The surface covered by this 92-residue minibinder lies on a 4Fe-4S binding protein from Eubacteriales. It consists mostly of helices and cysteine-bearing loops, where nonpolar valine, isoleucine and alanine side chains mix with tyrosines, a glutamine and several basic residues. All structures and binding effects described here were computed rather than measured, and they may be mistaken.

Target sequence: MEKKKKKNPLFDYKVCIACGVCYQACPTSCIQLSKTDLDRYKKAYPKVEKNEACISCGICSKVCPIDAIAMIEE

Starting binder: SMYMMIKRKGIDFAEYVKRKYPGASIRLRENEYALLIEVKISKKDADKIEEKDVDKLEIRLRKVTGLKKPNVMADPDLATIYMGLLLRPPPQ

Backbone model:
């Protein structure tokens, strides 16, 4: 693996539709789906729960079909 | 192929959902790894959707596709039901 600075996924929740693909694809399972009270359906939006498990692979950004995830340096 | 089978099953499921809602339409967005299915329904129908309806759709989607963690979401403001399918494992 090439050495890279730590990059974390940043979710644009204005674009994100809680489809769950990034959660399905995360190789270390650092992304979890968390229900919110932001709407009456309590949608399960993605969020990094275990940042220490993130390996900065960018897979979540690559798989997002609506480009709601950017990898941002720490 | 597994990719093509999951995609076909997802599209078939979208048609099933569309038939439940008169006048609905389907839009697909796809990249190399994933398919997003959007089923646009009437605002009247969207306002009637309850969490239990979405949960039932998600359970059925899981059964027909074999995916472990698919998610179904309804957005009443956009009058759209969204379904996300991981079609191909990302490179390790």
């Amino acid at each position: 693996m090439e050495k890279k600075k730590k990059k974390n996924p940043l979710f644009d929740y204005k674009v994100c539709i809680a489809c769950g693909v990034c959660y399905q694809a995360c190789p270390t399972s650092c992304i979890q789906l968390s229900k919110t009270d932001l709407d009456r359906y309590k949608k399960a939006y993605p969020k990094v729960e275990k940042n220490e498990a993130c390996i900065s692979c960018g897979i979540c950004s690559k798989v997002c079909p609506i480009d709601a995830i950017a990898m941002i340096e720490e | 192929s597994m990719y093509m089978m999951i995609k076909r099953k997802g599209i078939d499921f979208a048609e099933y959902v569309k038939r439940k809602y008169p006048g609905a339409s389907i839009r697909l967005r796809e990249n190399e790894y994933a398919l997003l299915i959007e089923v646009k329904i009437s605002k009247k129908d969207a306002d009637k959707i309850e969490e239990k309806d979405v949960d039932k759709l998600e359970i059925r989607l899981r059964k027909v596709t074999g995916l472990k963690k698919p998610n179904v979401m309804a957005d009443p403001d956009l009058a759209t039901i969204y379904m996300g399918l991981l079609l191909r494992p990302p490179p390790q």

In the starting model, the binder's strands laid A34 against target V21, L36, M73 and Y82 against target I17, and L86 against target Q24, A25 and V63. Binder N31 and N71 hydrogen-bonded to the target's backbone, while binder D47, E51 and D75 formed salt bridges with target R40, K35 and K43, respectively. Each variant was made from, and compared with, the baseline, meaning the best design up to that point. All mutations were in the binder.

## Variant 1: positions 34, 49 and 85

A34→L, I49→V and L85→K together were predicted to weaken binding greatly, and were dropped. A34 had rested on target V21, L85 had grazed the same residue, and I49 had held target Y41 through packing and a backbone hydrogen bond. The variant could not be placed reliably on the target. Extra bulk or charge beside the nonpolar valine may have hurt, but no single mutation could be blamed.

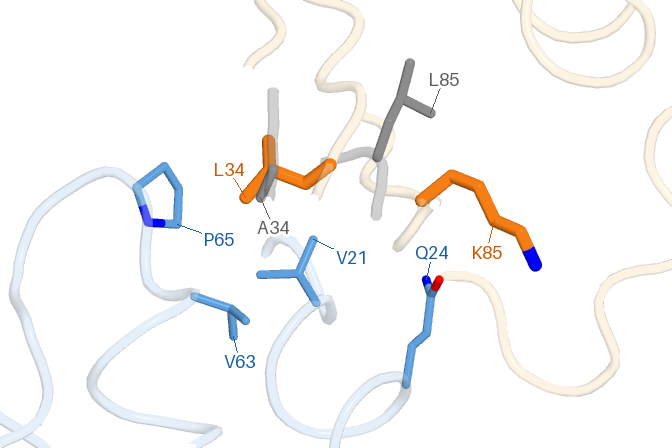
A34→L and L85→K near target V21, Q24, V63 and P65, with old side chains in gray, new ones in orange and target residues in blue. These views use one predicted model apiece and draw its polar contacts as dashes; the description keeps to bonds found in a majority of the models.

## Variant 2: position 74

Under A74→F, the modelled interaction with the target was essentially unaffected, so the baseline stayed. This strand alanine had only brushed target Y41 and K43, and the much larger ring did the same, adding a faint touch on target K42. Some contacts disappeared elsewhere, including the hydrogen bond from binder N31 to the backbone of target K62, at no evident cost.

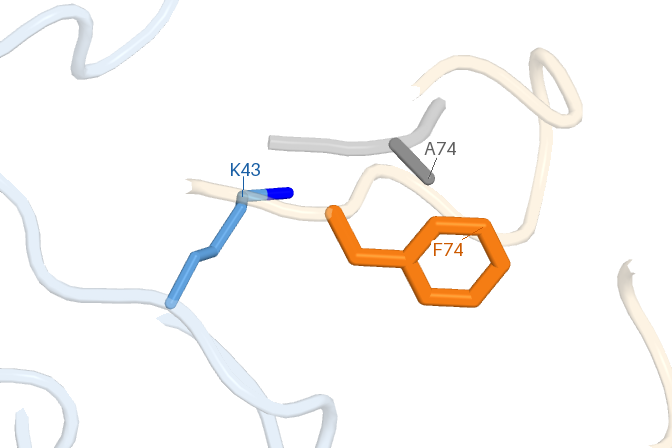
A74→F beside target K43.

## Variant 3: position 76

The binder bearing P76→V was expected to stick about as well as the baseline. The loop proline had lain against target R40 and Y41, whereas valine kept only the tyrosine contact. Another compact, nonpolar side chain apparently sufficed there, but with nothing gained, proline remained.

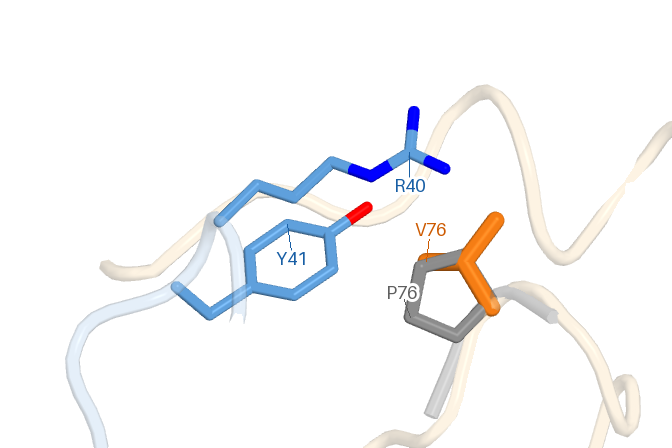
P76→V beside target R40 and Y41.

## Variant 4: position 46

With A46→D, the computed association seemed to hold. The backbone of A46, in the binder's second helix, had hydrogen-bonded to target Y41, while aspartate made no lasting contact with the target. That bond was probably dispensable. The mutation was not kept.

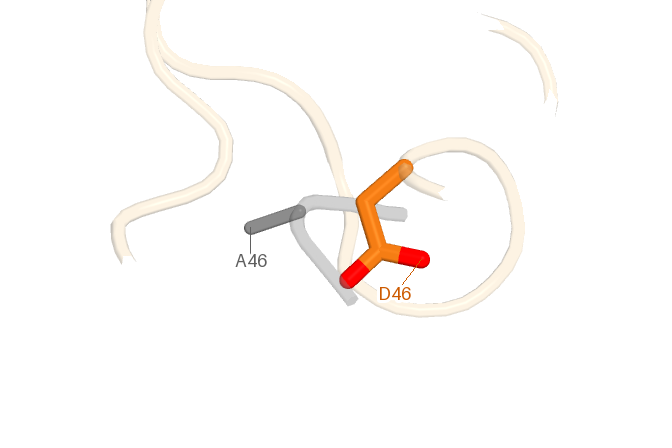
A46→D, with no target residue close enough to be drawn.

## Variant 5: position 71

N71→I had no appreciable effect on predicted binding and was set aside. Asparagine had hydrogen-bonded to the backbone of target A18 and leaned on target C19. Isoleucine, whose side chain cannot form such a bond, packed against target C19, G20 and L33. This nonpolar contact may have offset the missing bond, along with the loss of binder E51's salt bridge and binder K69's backbone bond to target Q24.

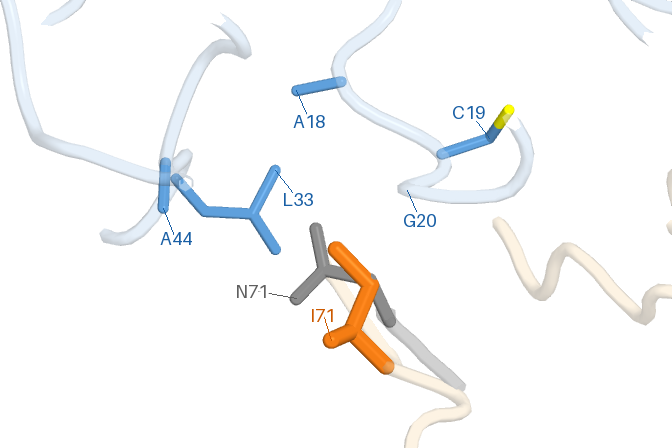
N71→I among target A18, C19, G20, L33 and A44.

## Variant 6: positions 50, 74 and 84

Under E50→K, A74→E and G84→K, interaction was predicted to be strongly disfavoured, and the baseline stood. The original residues had made only glancing contacts: E50 with target Y41, A74 with target Y41 and K43, and G84 with target C19, V21 and Q24. No trustworthy bound arrangement emerged. A long, charged lysine might not fit where glycine had approached the target, although that mutation was never tried alone.

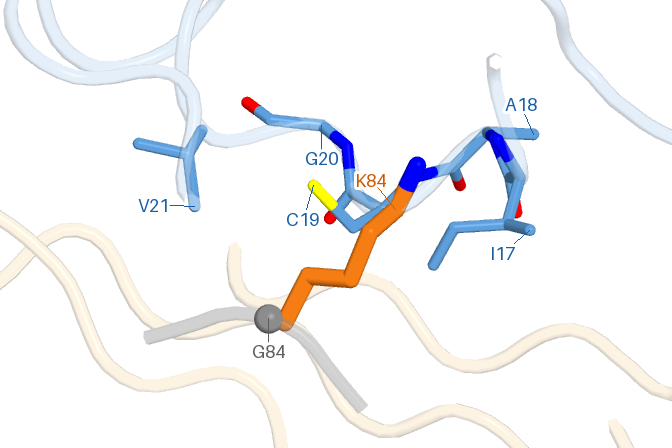
G84→K near target I17, A18, C19, G20 and V21, with the variant laid onto the earlier design's pose.

## Variant 7: positions 34, 50 and 73

The binder bearing A34→D, E50→A and M73→V was modelled as sticking worse than the baseline, and was discarded. D34 still met target V21, now setting a charge against a nonpolar side chain. V73 kept target K43 but traded target I17 for A18, and position 50 still just skimmed target Y41. Binder N31 also lost its hydrogen bonds to the backbone of target K62, V63 and C64. The charge, the altered packing or the missing bonds could each have contributed.

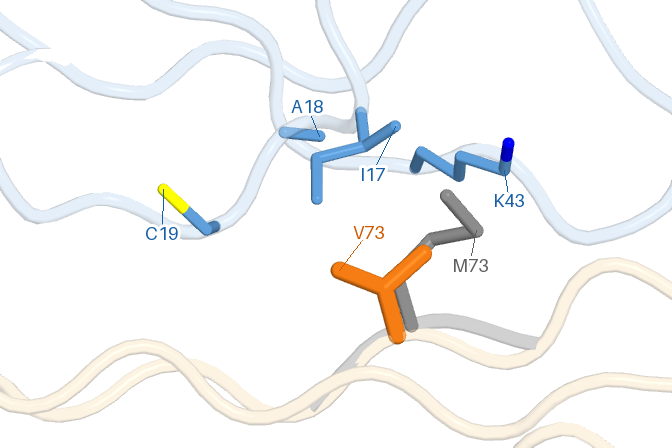
M73→V beside target I17, A18, C19 and K43.

## Variant 8: positions 34, 69 and 86

With A34→V, K69→G and L86→R, the predicted association deteriorated sharply, and none was retained. Previously A34 had contacted target V21, K69 had lain along target Y23 and Q24, and L86 had covered target Q24, A25 and V63. The new complex was too uncertain for contacts to be read. Arginine plausibly suited the leucine's largely nonpolar site poorly, but glycine also removed a packing side chain, and valine may have crowded position 34.

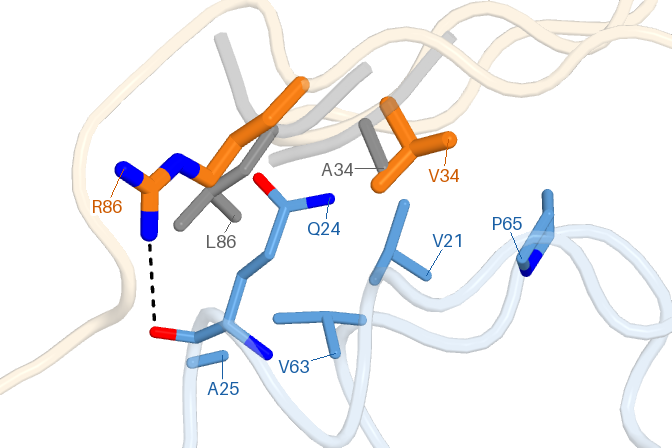
L86→R and A34→V near target V21, Q24, A25, V63 and P65.

## Variant 9: positions 85, 86 and 90

L85→Q, L86→A and P90→A weakened computed binding, leaving the baseline in place. A86 made a backbone hydrogen bond to target Q24 but gave up the leucine's packing on target Q24, A25 and V63. A90 kept target I59 and lost V63, while Q85 hardly reached the target. Thinner nonpolar cover over the target's helices was a likely cause, though the mutations could not be separated.

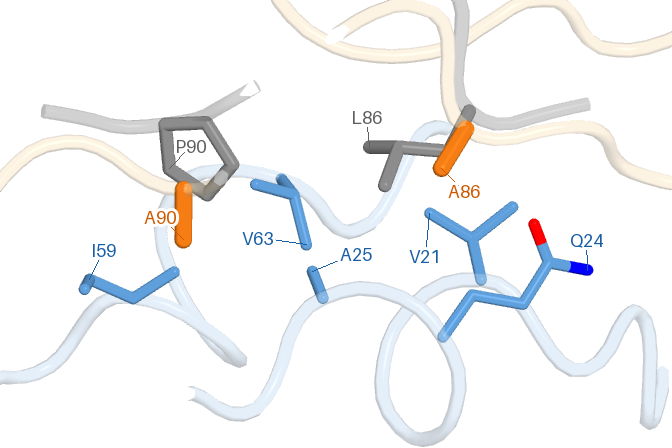
L86→A and P90→A near target V21, Q24, A25, I59 and V63.

## Variant 10: position 89

Under P89→M, interaction with the target was predicted to be favoured, and this variant became the baseline. The loop proline had made no consistent contact, whereas methionine reached target A25 and I59. Its long, flexible, nonpolar side chain probably extended the hydrophobic patch already formed by binder L86 and P90, and no contact was lost elsewhere.

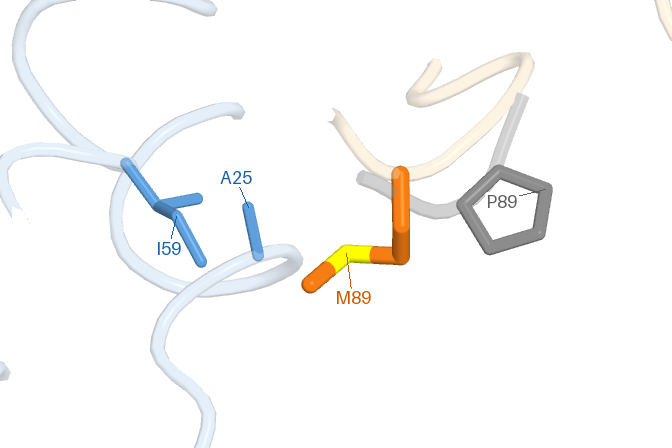
P89→M beside target A25 and I59.

## Variant 11: position 74

The binder bearing A74→F, now alongside M89, was expected to stick about as well as the baseline. Alanine had grazed target K43, and this time the phenylalanine settled against target Y41. The contacts did not explain why the added aromatic packing brought no benefit. Alanine stayed.

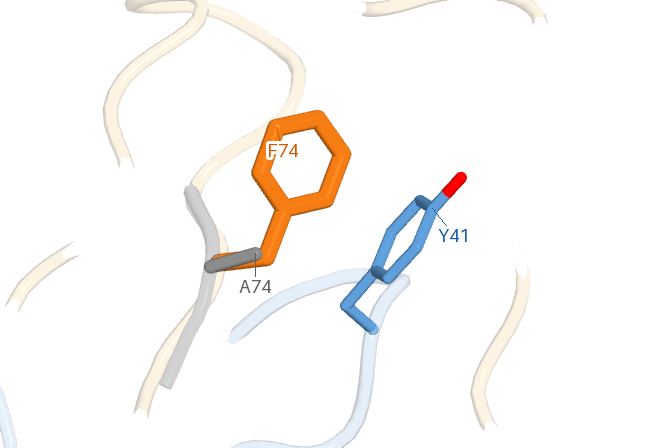
A74→F beside target Y41.

## Variant 12: position 33

With Y33→H, the modelled association seemed to deteriorate, so tyrosine was retained. From its loop, Y33 had spanned target K62 and V63, but histidine reached only the valine. Because this mutation came alone, it pointed directly to the value of the tyrosine, whose larger ring probably gave better cover to the hydrocarbon stretch of the lysine.

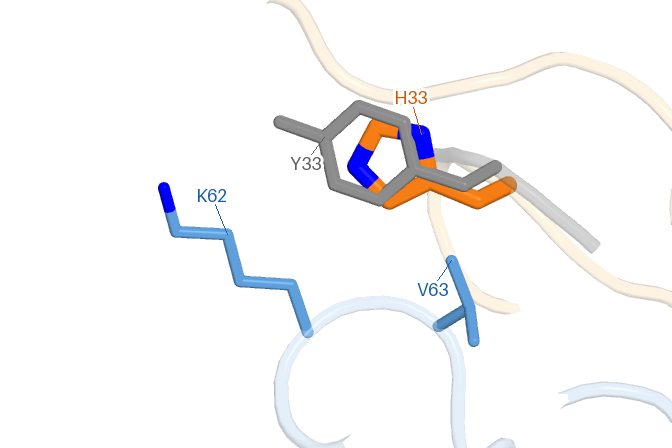
Y33→H beside target K62 and V63.

## Variant 13: positions 36, 71 and 73

L36→Y, N71→M and M73→Y weakened predicted binding and were not carried forward. Y36 kept target I17 but exchanged target P65 for C19. M71 lacked the hydrogen bond to target A18, and Y73 only brushed target A18 and K42, where methionine had packed against target I17, A18 and K43. Despite some new packing elsewhere, the salt bridges of binder E51 and D75 vanished, and binder Y82 left target I17. The bulky rings may have shifted how the strands sat on the target.

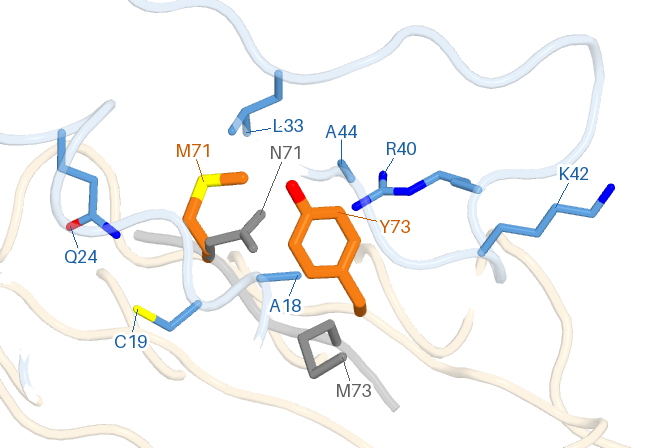
N71→M and M73→Y near target A18, C19, Q24, L33, R40, K42 and A44.

## Variant 14: position 73

Under M73→F alone, the computed interaction was disfavoured, and methionine remained. Phenylalanine preserved the contacts with target A18 and K43 but lost target I17, and binder N71 came away from target L33. Valine and tyrosine at position 73 had also missed that isoleucine, suggesting that a flexible, unbranched chain reached it in a way that rings and short branches could not.

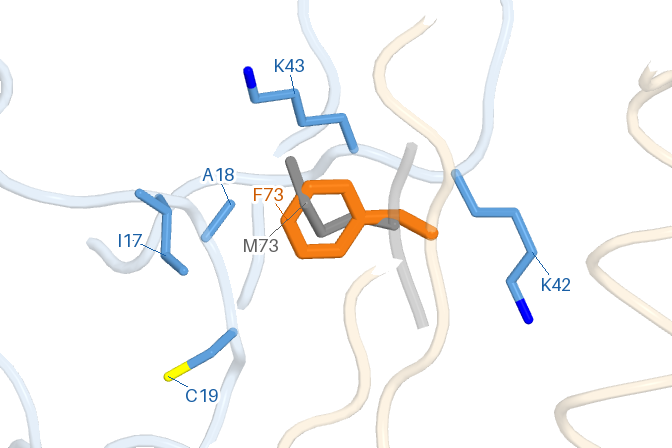
M73→F among target I17, A18, C19, K42 and K43.

## Variant 15: positions 75, 85 and 86

The binder bearing D75→N, L85→R and L86→I was predicted to stick less well than the baseline, which was kept. Neutral N75 lost the salt bridge to target K43. I86 packed against target V21, Q24 and A25 but lacked the leucine's contact with target V63 and its backbone bond to target Q24, while R85 scarcely met target V21. Either the lost charge pair or the changed branching at position 86 could have mattered.

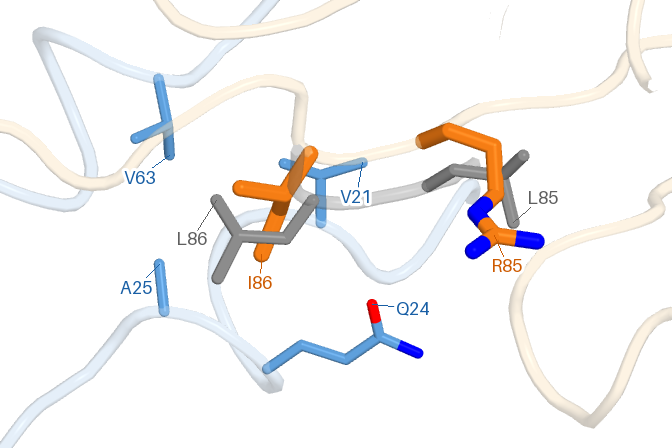
L86→I and L85→R near target V21, Q24, A25 and V63.

## Variant 16: positions 13, 70 and 85

With F13→Y, P70→L and L85→F, the predicted association seemed to improve, and all three joined M89 in the baseline. Their own contacts did not explain this. Before and after, position 13 in the first helix made no stable contact, position 70 grazed target Q24, and position 85 grazed target V21 and Q24. Binder L86 gained packing on target V21, while binder N31, K69 and N71 gave up some contacts. Replacing a strand proline might have regularised the sheet, but no mutation could be credited individually.

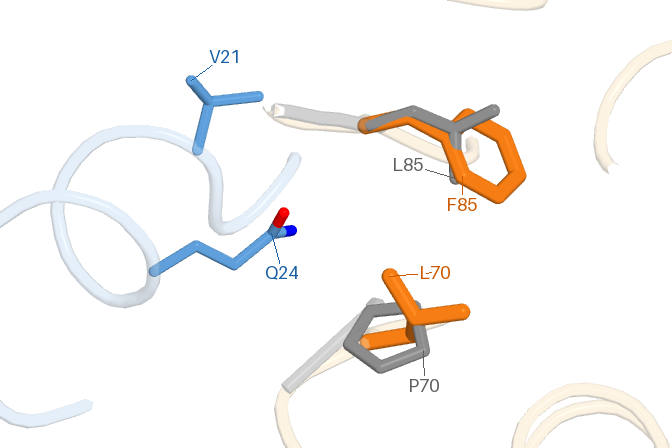
L85→F and P70→L near target V21 and Q24.

## Variant 17: position 70

L70→V left modelled binding about the same, and leucine stayed. Both side chains made only slight contact with target Q24. Binder N71 lost target L33 and binder M73 lost target I17 without a clear penalty, so the same losses under M73→F were probably not the whole explanation for that result.

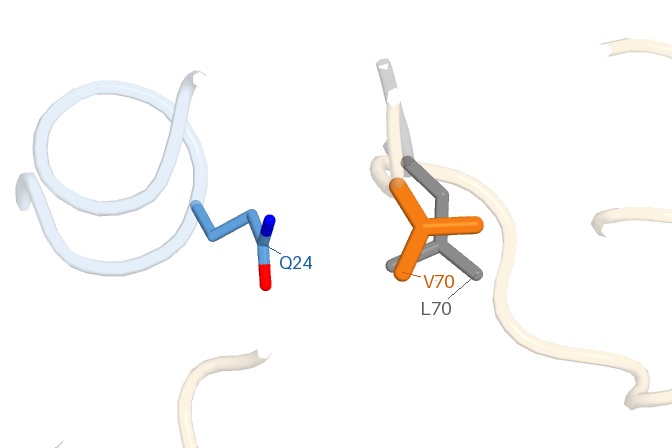
L70→V beside target Q24.

## Variant 18: position 55

Under D55→Y, interaction was predicted to be largely unaffected. The aspartate, in the binder's third helix, had no regular partner on the target. Tyrosine hydrogen-bonded to target K35, and binder E58 gained a salt bridge with target K43. Such polar contacts compete with water, which may be why they added so little. The baseline was unchanged.

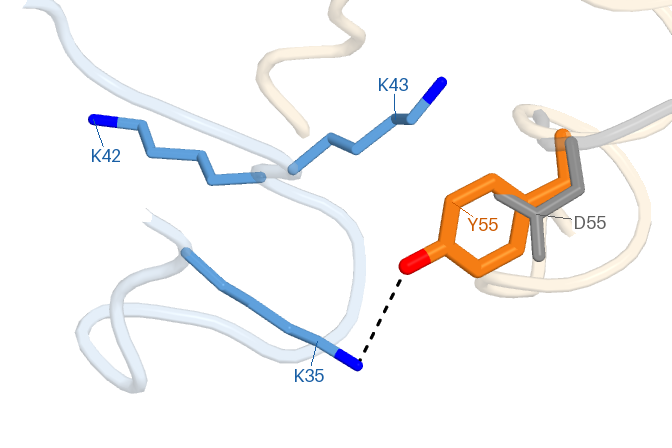
D55→Y near target K35, K42 and K43.

## Variant 19: position 74

The binder bearing A74→L was computed to stick about as well as the baseline, and was not adopted. Alanine had lightly touched target Y41 and K43, whereas leucine packed against the tyrosine. Hydrogen bonds also appeared from binder K69 to target Q24 and S29, and from binder N71 to the backbone of target A44. As with phenylalanine, a larger nonpolar residue here seemed tolerated but unrewarded.

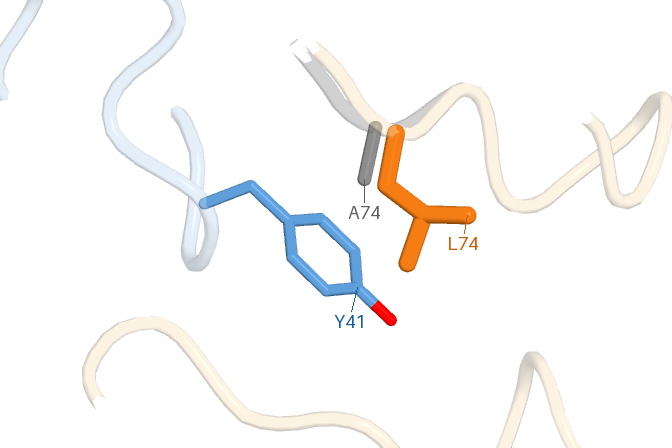
A74→L beside target Y41.

## The resulting design and the target's preferences

The best design was variant 16, which carried F13→Y, P70→L, L85→F and the earlier P89→M. It was predicted to bind far better than the starting design, with a confidently modelled interface.

Final binder: SMYMMIKRKGIDYAEYVKRKYPGASIRLRENEYALLIEVKISKKDADKIEEKDVDKLEIRLRKVTGLKKLNVMADPDLATIYMGFLLRMPPQ

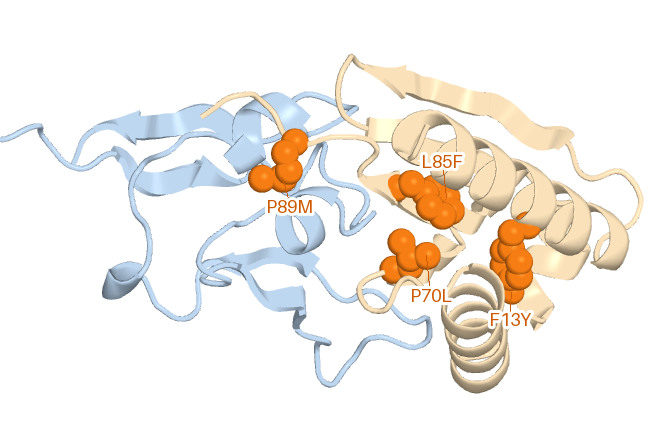
The whole final complex, with the target in pale blue, the binder in pale orange and side chains that differ from the start as orange spheres.

The predictions favoured broad nonpolar cover of the target's helical surface at V21, Q24, A25, I59, K62 and V63. On the binder, that meant methionine at 89 and tyrosine rather than histidine at 33, both supported by single mutations. Leucine at 86, proline at 90 and a small alanine at 34 also appeared preferable, though that evidence came from combined mutations. Binder Y13, L70 and F85 were favoured as a group, and valine served about equally at 70.

Over the target's loops at I17, A18 and K43, the predictions favoured a flexible methionine at binder position 73, with binder L36 and Y82 sharing the cover of target I17. The final model also kept backbone-directed hydrogen bonds from binder N31 and N71 and the salt bridge from binder E51 to target K35, although isoleucine was tolerated at 71 even without that bridge. Single changes at binder positions 46, 55, 74 and 76, around target K35 and Y41, made little difference. The models argued against rings at binder position 73 and, less certainly, against bulk or charge at 34 and 84, a positive charge at 85, neutralising D75, or making L86 smaller, differently branched or charged.